The target is 1-acyl-sn-glycerol-3-phosphate acyltransferase from an Actinomycetes bacterium.

Target sequence: MIPLYEVLERTRFRALLTRLYRVQVEGAENIPDTGPAVLVANHESLIDPWILALATRRHIRYMAKSEFFANPVLRLVMNLFGTFPVERGGGGAAALGRGGELLAAGEILGVFPQGTCLPFRDRPWHRGAARLALATGAPLLPVCIVGTERALRPHRPKLGRPRIRILVSRPIEVARTRPTVAAARALTRRLEEAIAELRRPYGPPAHAWID

Starting nanobody, numbered sequentially along the chain: QVQLVESGGGLVQAGGSLRLSCAASGRSSGFYWMGWYRQAPGKQRELVAAIYDDGRTSYGDFVKGRFTISRGNAKNTVYLQMNSLSVEDTAVYYCAAIDEDDDGLELDLLDDYAYWGQGTQVTVSS

Predicted structure:
């Protein structure tokens, strides 16, 4: 039942989102068919986790703060897309431990290292995805999401139907090693640069400064 | 709970200088990134300057060498020296910081991932 439910839900949802936003996916072949990966994406809209899921048929796992599961509506939405709670902590060992378990199980983890989709996206990227990749040896896949800032934005609930693009870069292969601060910082810079390169033809988010 | 408090804002004549400071209080082990953003009326919040824990700095394009960000000795304080101010620099200036313990692995629908100050007004008169 669960496998059938997952296939049915993903097929309906994939078709719906693809038609609604005229979604184009480039580089989907870079996502491995099996084994662990950390998909690392820019974050411009609340819908980005659902949009990122359109890049692959594999189930992308997300972590979320446990308080989001207290609201019944948010809990339903989070559960539909395989999001699961992690105990609240300041970037603490709980999230790194759970991410490591998912990757050891051969699953794909989705991460948005900006930490927010608010309009001041010049904030530096967090290093958690890089730390996980170094600790586990899982490859990092840079993904650029284009156009979702025109679909749904936090604090400005105005819906639109923009054309959305999902651009998947080649994997960054990571040798398993102790995740030092310097190594995590350097790898995070590579992720930032890779996504900036993917985005260059499309320019910065169209209305980031209006919200 | 970490709190950021800005100070040093105010009224200044065009061509003048101001020094903004931001001090963090609360129970934090430190910050790997601290920075300044600004928001003028009717405009989007934009990066002014940022500094990393290794001393690396970044500036918005409009700064053009006029502003300098630096850290205080205590690692929980950041300064923004603003020289050659013009009327276009009039805005509310916000301090922001990211805890070195924050890994960015969780979705955050409430946007409490980074710490923000309340802002300090800078007004440049002609």
């Amino acid at each position: 039942m669960i496998p059938l439910y997952e296939v049915l839900e993903r097929t309906r949802f994939r078709a719906l989102l693809t038609r609604l936003y005229r979604v184009q996916v480039e580089g989907a072949e870079n996502i491995p068919d099996t084994g662990p990966a950390v998909l690392v994406a820019n974050h411009e809209s609340l819908i980005d986790p659902w949009i990122l899921a359109l890049a692959t048929r594999r189930h992308i796992r997300y972590m979320a703060k446990s308080e989001f599961f207290a609201n019944p509506v948010l809990r339903l939405v989070m559960n539909l897309f395989g999001t699961f709670p992690v105990e609240r902590g300041g970037g603490g060992a709980a999230a790194l431990g759970r991410g490591g378990e998912l990757l050891a199980a051969g699953e794909i983890l989705g991460v948005f290292p900006q930490g927010t989709c608010l309009p001041f996206r010049d904030r530096p990227w967090h290093r958690g995805a890089a730390r996980l990749a170094l600790a586990t040896g899982a490859p990092l896949l840079p993904v650029c999401i284009v156009g979702t800032e025109r679909a749904l934005r936090p604090h400005r609930p105005k819906l639109g139907r923009p054309r959305i693009r999902i651009l998947v870069s080649r994997p960054i292969e990571v040798a398993r090693t102790r995740p030092t601060v310097a190594a995590a910082r350097a790898l995070t810079r590579r992720l930032e640069e890779a996504i900036a390169e993917l985005r260059r033809p499309y320019g910065p988010p169209a209305h980031a400064w209006i919200d | 709970q970490v709190q950021l408090v800005e100070s040093g804002g105010g009224l200044v004549q065009a061509g003048g200088s101001l020094r903004l400071s931001c001090a963090a209080s609360g129970r934090s082990s430190g910050f790997y990134w601290m920075g300044w953003y600004r928001q003028a009326p009717g405009k989007q919040r934009e990066l002014v300057a940022a500094i990393y824990d290794d001393g690396r700095t970044s500036y918005g394009d409009f700064v053009k060498g006029r502003f300098t960000i630096s850290r205080g000795n205590a690692k929980n304080t950041v300064y923004l020296q603003m020289n050659s101010l013009s009327v276009e620099d009039t805005a509310v200036y916000y301090c922001a910081a990211i805890d070195e313990d924050d890994d960015g692995l969780e979705l955050d629908l409430l946007d409490d991932y980074a710490y923000w100050g309340q802002g300090t007004q800078v007004t440049v008169s002609s």

The structures and binding outcomes below were all predicted by computation, and none was measured.

The first step was Asp102→Leu + Asp103→Tyr in the binder's CDR3. Asp102 lay against target His126, while Asp103 touched target Leu96, shared a backbone hydrogen bond with Gly128 and formed a salt bridge with Arg131. Predicted affinity came back flat, so the starting design remained the current lead. Leu102 found no stable partner and Tyr103 only grazed target His126 and Gly128. Gains elsewhere, including a salt bridge from binder Asp111 to target Lys65, may have compensated.

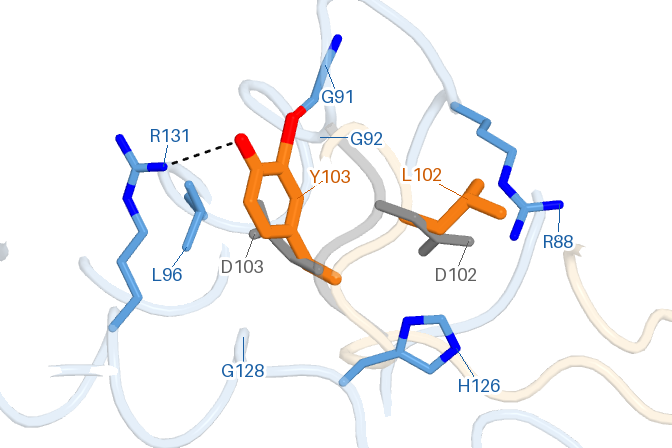
Asp102→Leu + Asp103→Tyr, with old side chains gray, new ones orange, and target residues including His126, Gly128 and Arg131 blue. Only one of the repeated predictions is pictured each time, with dashes for its possible hydrogen bonds; the discussion ignores those that don't recur across predictions.

Step two, Ile98→Thr, changed a CDR3 residue resting on target Pro124 and His126. With this edit, the binder was predicted to bind far worse than the current lead. No reliable pose emerged, so the new contacts are unknown, but a smaller, more polar side chain may have covered those two rings poorly.

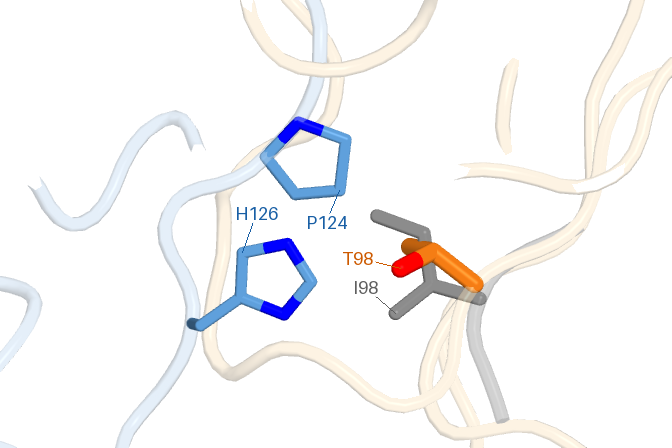
Ile98→Thr, overlaid on the earlier design's pose beside target Pro124 and His126.

Step three was Glu106→Tyr + Ala114→Val in CDR3. Glu106 touched target Met63 and Ala64, and Ala114 had no consistent contact. The modelled effect on binding was neutral, and neither edit was kept. Tyr106 spread over target Ala64, Lys65, Val86 and Ala95 and hydrogen-bonded to the Glu87 backbone, while Val114 reached target Phe120. The contacts do not explain why this brought no benefit.

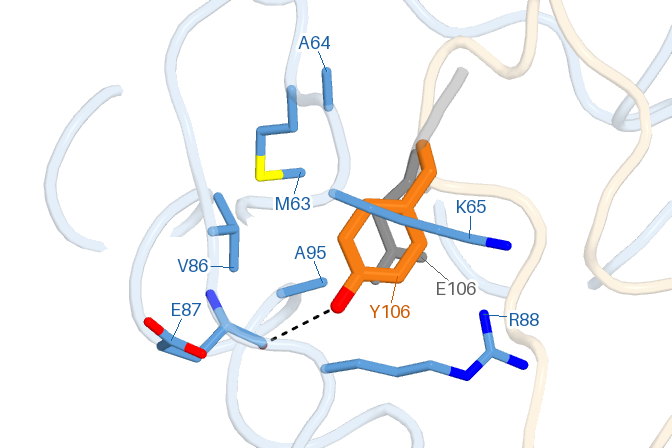
Glu106→Tyr among target Ala64, Lys65, Val86, Glu87 and Ala95.

Step four, Asp103→Thr, replaced the aspartate that met target Leu96, Gly128 and Arg131. With the current lead as the baseline, it raised predicted affinity and was carried forward. Thr103 gave up the salt bridge, kept the backbone bond to target Gly128 and sat against Gly92 and Leu96. A compact, uncharged residue plausibly suited that glycine and leucine surface in this design.

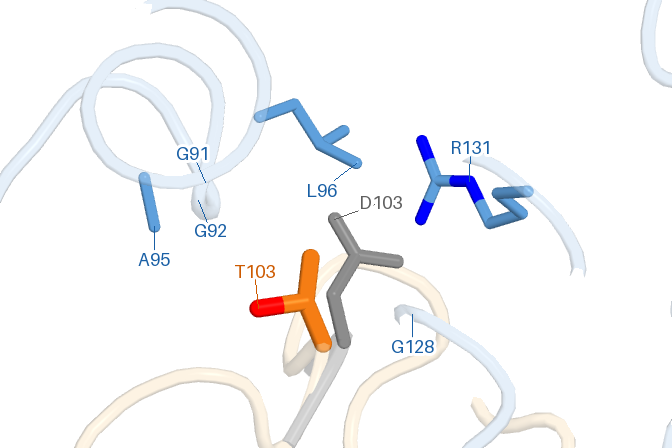
Asp103→Thr near target Gly92, Leu96, Gly128 and Arg131.

Step five was Asp101→Thr, at a CDR3 position touching target Gly91. What it did, basically, was leave predicted binding as it was, so the current lead stood. Thr101 touched the same glycine, suggesting that this contact did not need a negative charge.

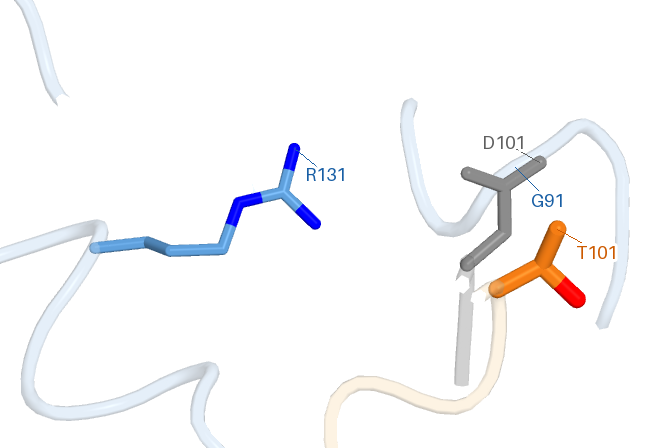
Asp101→Thr with target Gly91 and Arg131.

Step six was Tyr32→Met + Glu106→Leu. In CDR1, Tyr32 lay against target His126 and Arg127 and hydrogen-bonded to the Trp125 backbone. Binder Glu106 now touched target Ala64 and formed a salt bridge with Arg88. As for binding, the pair was predicted to hold the target more tightly, and it became the current lead. Met32 lost the hydrogen bond but kept the other contacts, and Leu106 settled among target Met63, Ala64, Lys65, Val86 and Ala95. Leucine seems a natural match for that largely nonpolar patch, but neither edit can be credited alone.

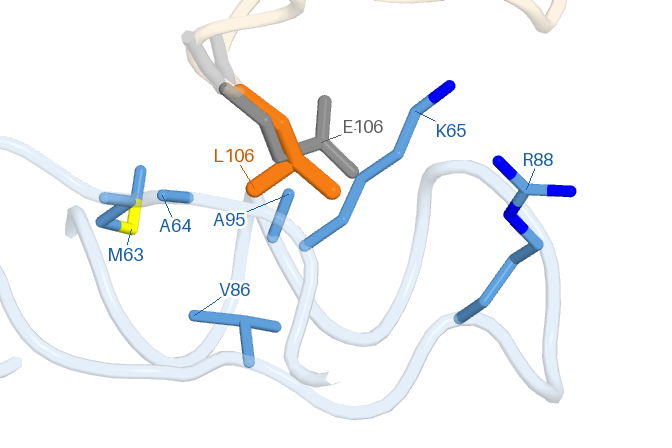
Glu106→Leu among target Met63, Ala64, Lys65, Val86, Arg88 and Ala95.

Step seven, Thr103→His, altered the threonine nestled against target Gly92, Leu96 and Gly128. Predicted affinity came back sharply down from the current lead. His103 kept those contacts, reached target Arg131 and hydrogen-bonded to the Gly91 backbone. However, binder Met32 lost target Arg127, and binder Ile98 lost target His126. Fitting the ring here may have displaced its neighbours, whereas the earlier tyrosine had hardly engaged this spot.

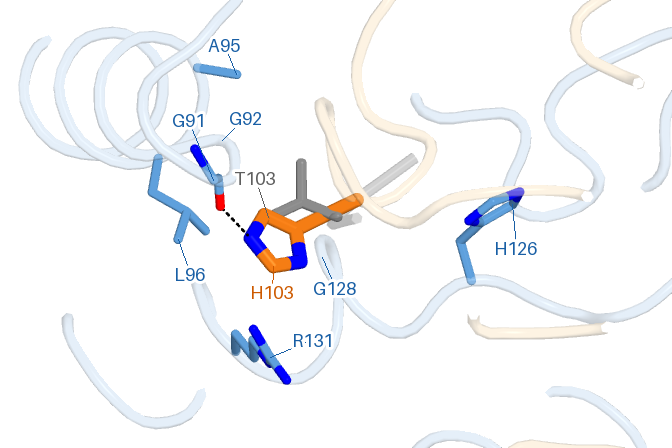
Thr103→His near target Gly91, Gly92, Leu96, Gly128 and Arg131.

Step eight, Thr103→Asp, restored the original residue where threonine met target Gly92, Leu96 and Gly128. With aspartate back, the binder was expected to bind about equally well, and threonine stayed. Asp103 retained only the backbone bond to target Gly128. Threonine's earlier advantage therefore seems to have depended on the surrounding sequence.

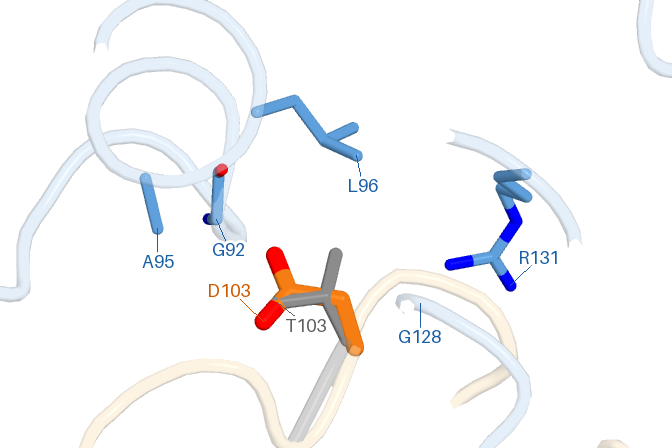
Thr103→Asp beside target Gly92, Leu96 and Gly128.

Step nine was Leu106→Tyr, where leucine covered target Met63, Ala64, Lys65, Val86 and Ala95. The computed effect was neutral for binding, so leucine remained. Tyr106 held on to target Lys65, Val86 and Ala95, suggesting a tolerant patch. Since tyrosine had also matched glutamate in step three's pair, leucine should not be assumed to have driven step six.

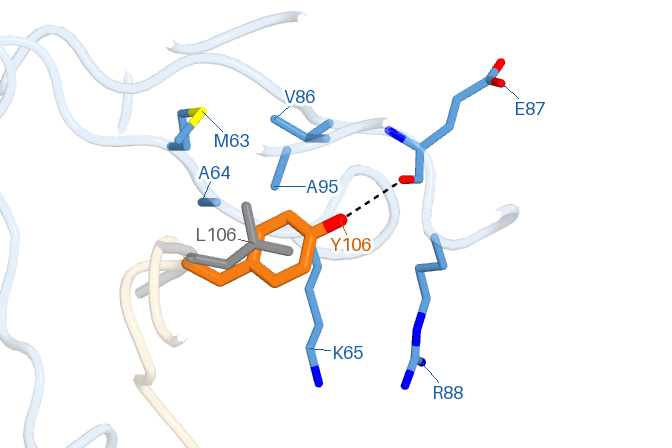
Leu106→Tyr with target Lys65, Val86 and Ala95.

Step ten, Leu107→Val, shortened a CDR3 residue that touched target Pro49, Tyr62 and Phe112 and shared a backbone hydrogen bond with Met63. Against the current lead, predicted affinity stayed at baseline, and the edit was dropped. Val107 lost target Pro49 but preserved the rest, so the backbone pairing and aromatic contacts were probably sufficient.

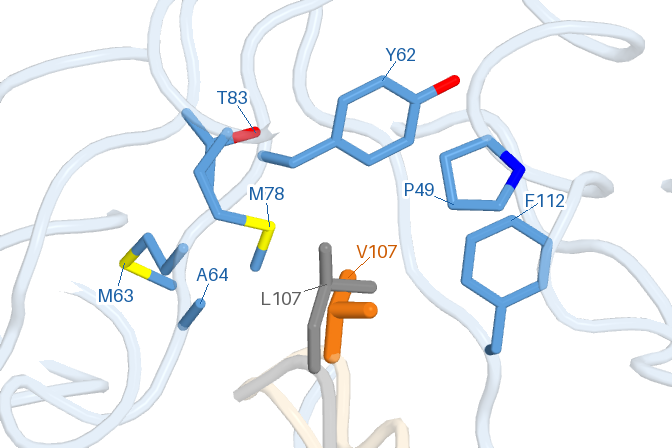
Leu107→Val among target Pro49, Tyr62, Met63 and Phe112.

Step eleven was Tyr52→Lys in CDR2, where tyrosine only brushed target Pro124 and Arg127. Put simply, this reduced predicted binding drastically and was discarded. The variant could not be placed on the target with confidence. A positive charge near target Arg127 may have been unwelcome, or the ring may have supported the binder's own loops, but such light contacts cannot settle it.

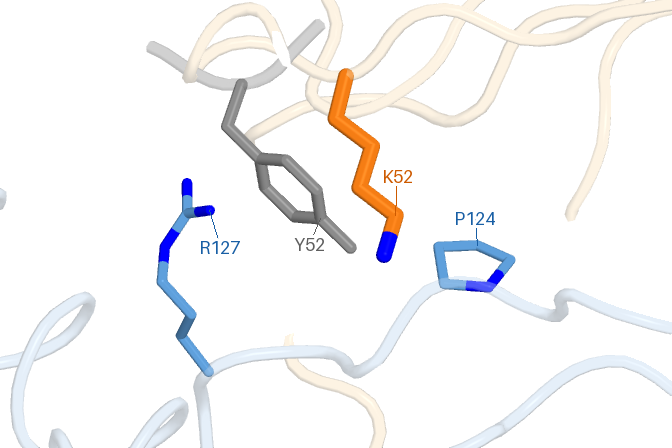
Tyr52→Lys with target Pro124 and Arg127.

Step twelve, Leu109→Pro, replaced a CDR3 leucine leaning on target Phe68 and Met78. This binder was modelled as binding more tightly and became the current lead. Pro109 instead touched target Leu46, and its backbone hydrogen-bonded to Thr116 and Cys117. Binder Leu110, Asp111 and Asp112 gained contacts with target Leu46, Thr116 and Phe120 respectively, while framework Tyr37 and Trp116 let go of that phenylalanine. Proline restricts the backbone, so it may have favored a loop shape that fitted this surface better.

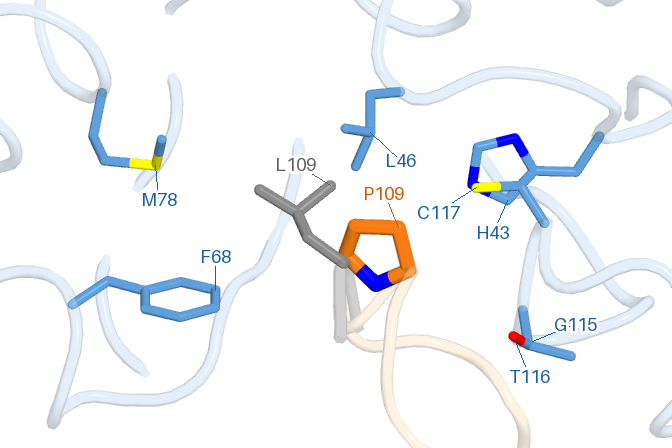
Leu109→Pro near target Leu46, Phe68, Met78, Thr116 and Cys117.

Step thirteen was Tyr113→Lys in CDR3, where the ring rested on target Gly115, Thr116 and His126. Predicted affinity was flat, leaving the current lead in place. Lys113 still touched target Gly115 and His126 and hydrogen-bonded to the glycine's backbone, although binder Glu100 lost its salt bridge with target Arg127. Lysine's long hydrocarbon stem may have stood in for the ring.

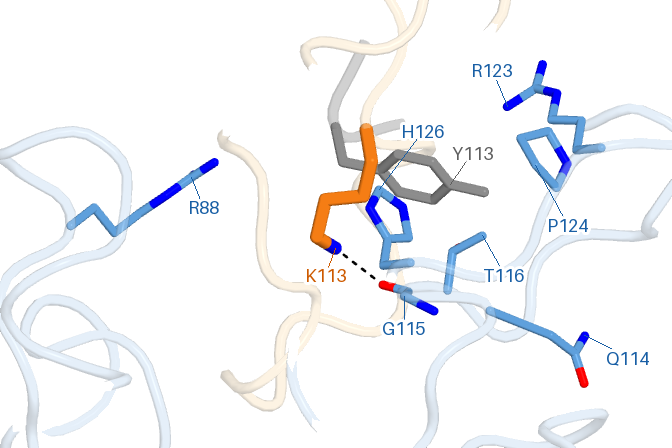
Tyr113→Lys beside target Gly115, Thr116 and His126.

Step fourteen, Asp99→Ser, changed a CDR3 residue with no lasting target contact. With serine there, the binder was predicted to bind about as well as the current lead, which was retained. Ser99 also had no steady partner, which probably explains the indifference.

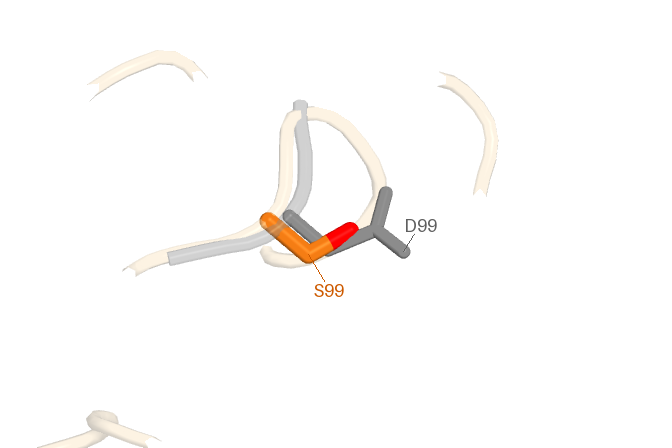
Asp99→Ser, with no target residue near enough to be drawn.

Step fifteen was Ser58→Asn + Tyr113→Lys. Ser58 in CDR2 skimmed target Asp122, and Tyr113 lay on target Gly115, Thr116 and His126. The predicted effect on binding was neutral, and the pair was not adopted. Asn58 hydrogen-bonded to target Asp122, while Lys113 behaved as before, again with the loss of binder Glu100's salt bridge. Because lysine alone had been neutral, the new bond apparently added little.

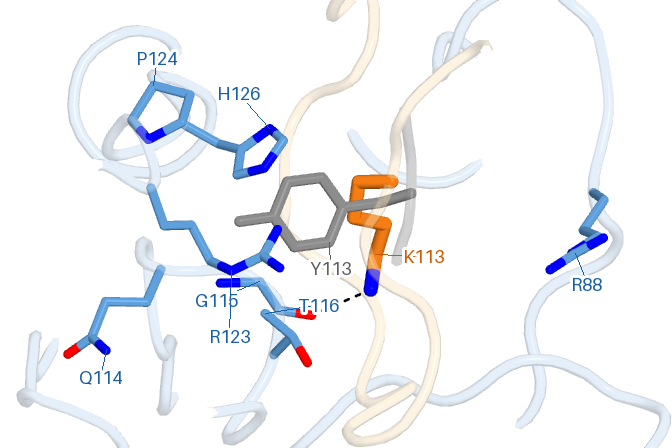
Tyr113→Lys from the paired edit, near target Gly115, Thr116 and His126.

Step sixteen, Leu105→Phe, enlarged a CDR3 residue surrounded by target Met63, Ala95, Leu96, Val111, Gly128 and Leu132. Relative to the current lead, it greatly lowered predicted affinity. Phe105 kept those contacts and added target Ala129, but binder Leu106 lost target Ala95. The pocket was probably already well filled, leaving little room for a rigid ring.

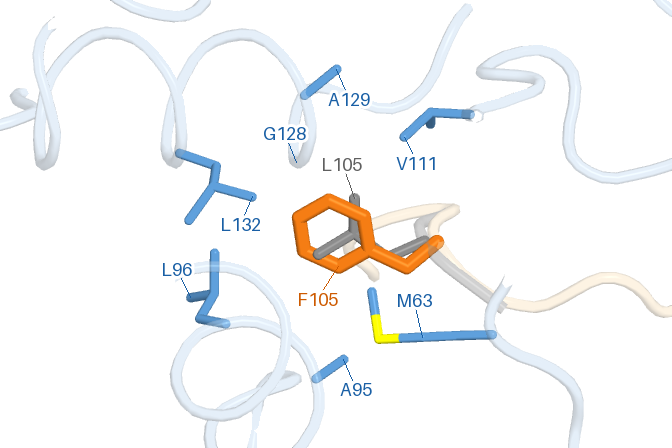
Leu105→Phe among target Met63, Ala95, Leu96, Val111, Ala129 and Leu132.

The best design overall came from step twelve and carried Tyr32→Met + Asp103→Thr + Glu106→Leu + Leu109→Pro. It was predicted to bind far better than the start, with a confidently modelled interface.

Final sequence: QVQLVESGGGLVQAGGSLRLSCAASGRSSGFMWMGWYRQAPGKQRELVAAIYDDGRTSYGDFVKGRFTISRGNAKNTVYLQMNSLSVEDTAVYYCAAIDEDDTGLLLDPLDDYAYWGQGTQVTVSS

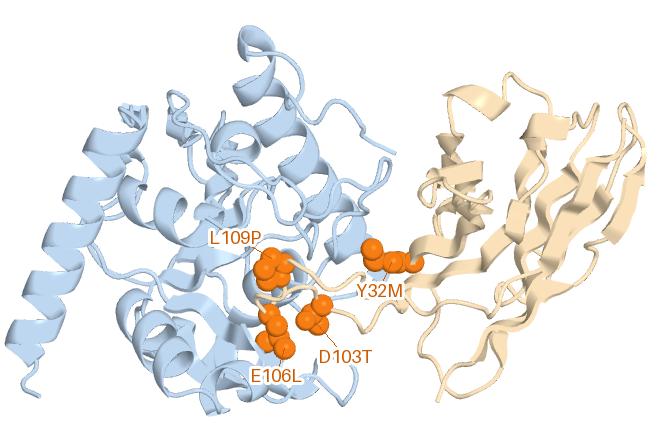
The whole final complex, with the target pale blue, the binder pale orange and side chains that differ from the start as orange spheres.

For this target, the predictions favored an interface carried mainly by CDR3. That meant leucine at binder position 105, in the pocket around target Leu96 and Leu132, and nonpolar residues at 106 and 107, where size mattered less. They also favored threonine or aspartate at 103 and proline at 109, with the loop's backbone hydrogen-bonded to target Gly128, Met63 and Cys117. Around target Pro124, His126 and Arg127, the favored design placed Met32, Ile98 and Tyr52, while its acidic Asp53, Glu100, Asp108 and Asp111 paired with basic target residues. Binder positions 58, 99, 101 and 113 tolerated the substitutions tried.

The predictions argued against phenylalanine at binder position 105, histidine at 103, threonine at 98 and lysine at 52. They also gave no reason to pursue extra contacts for their own sake, since several variants touched more of the target and fared no better, or much worse.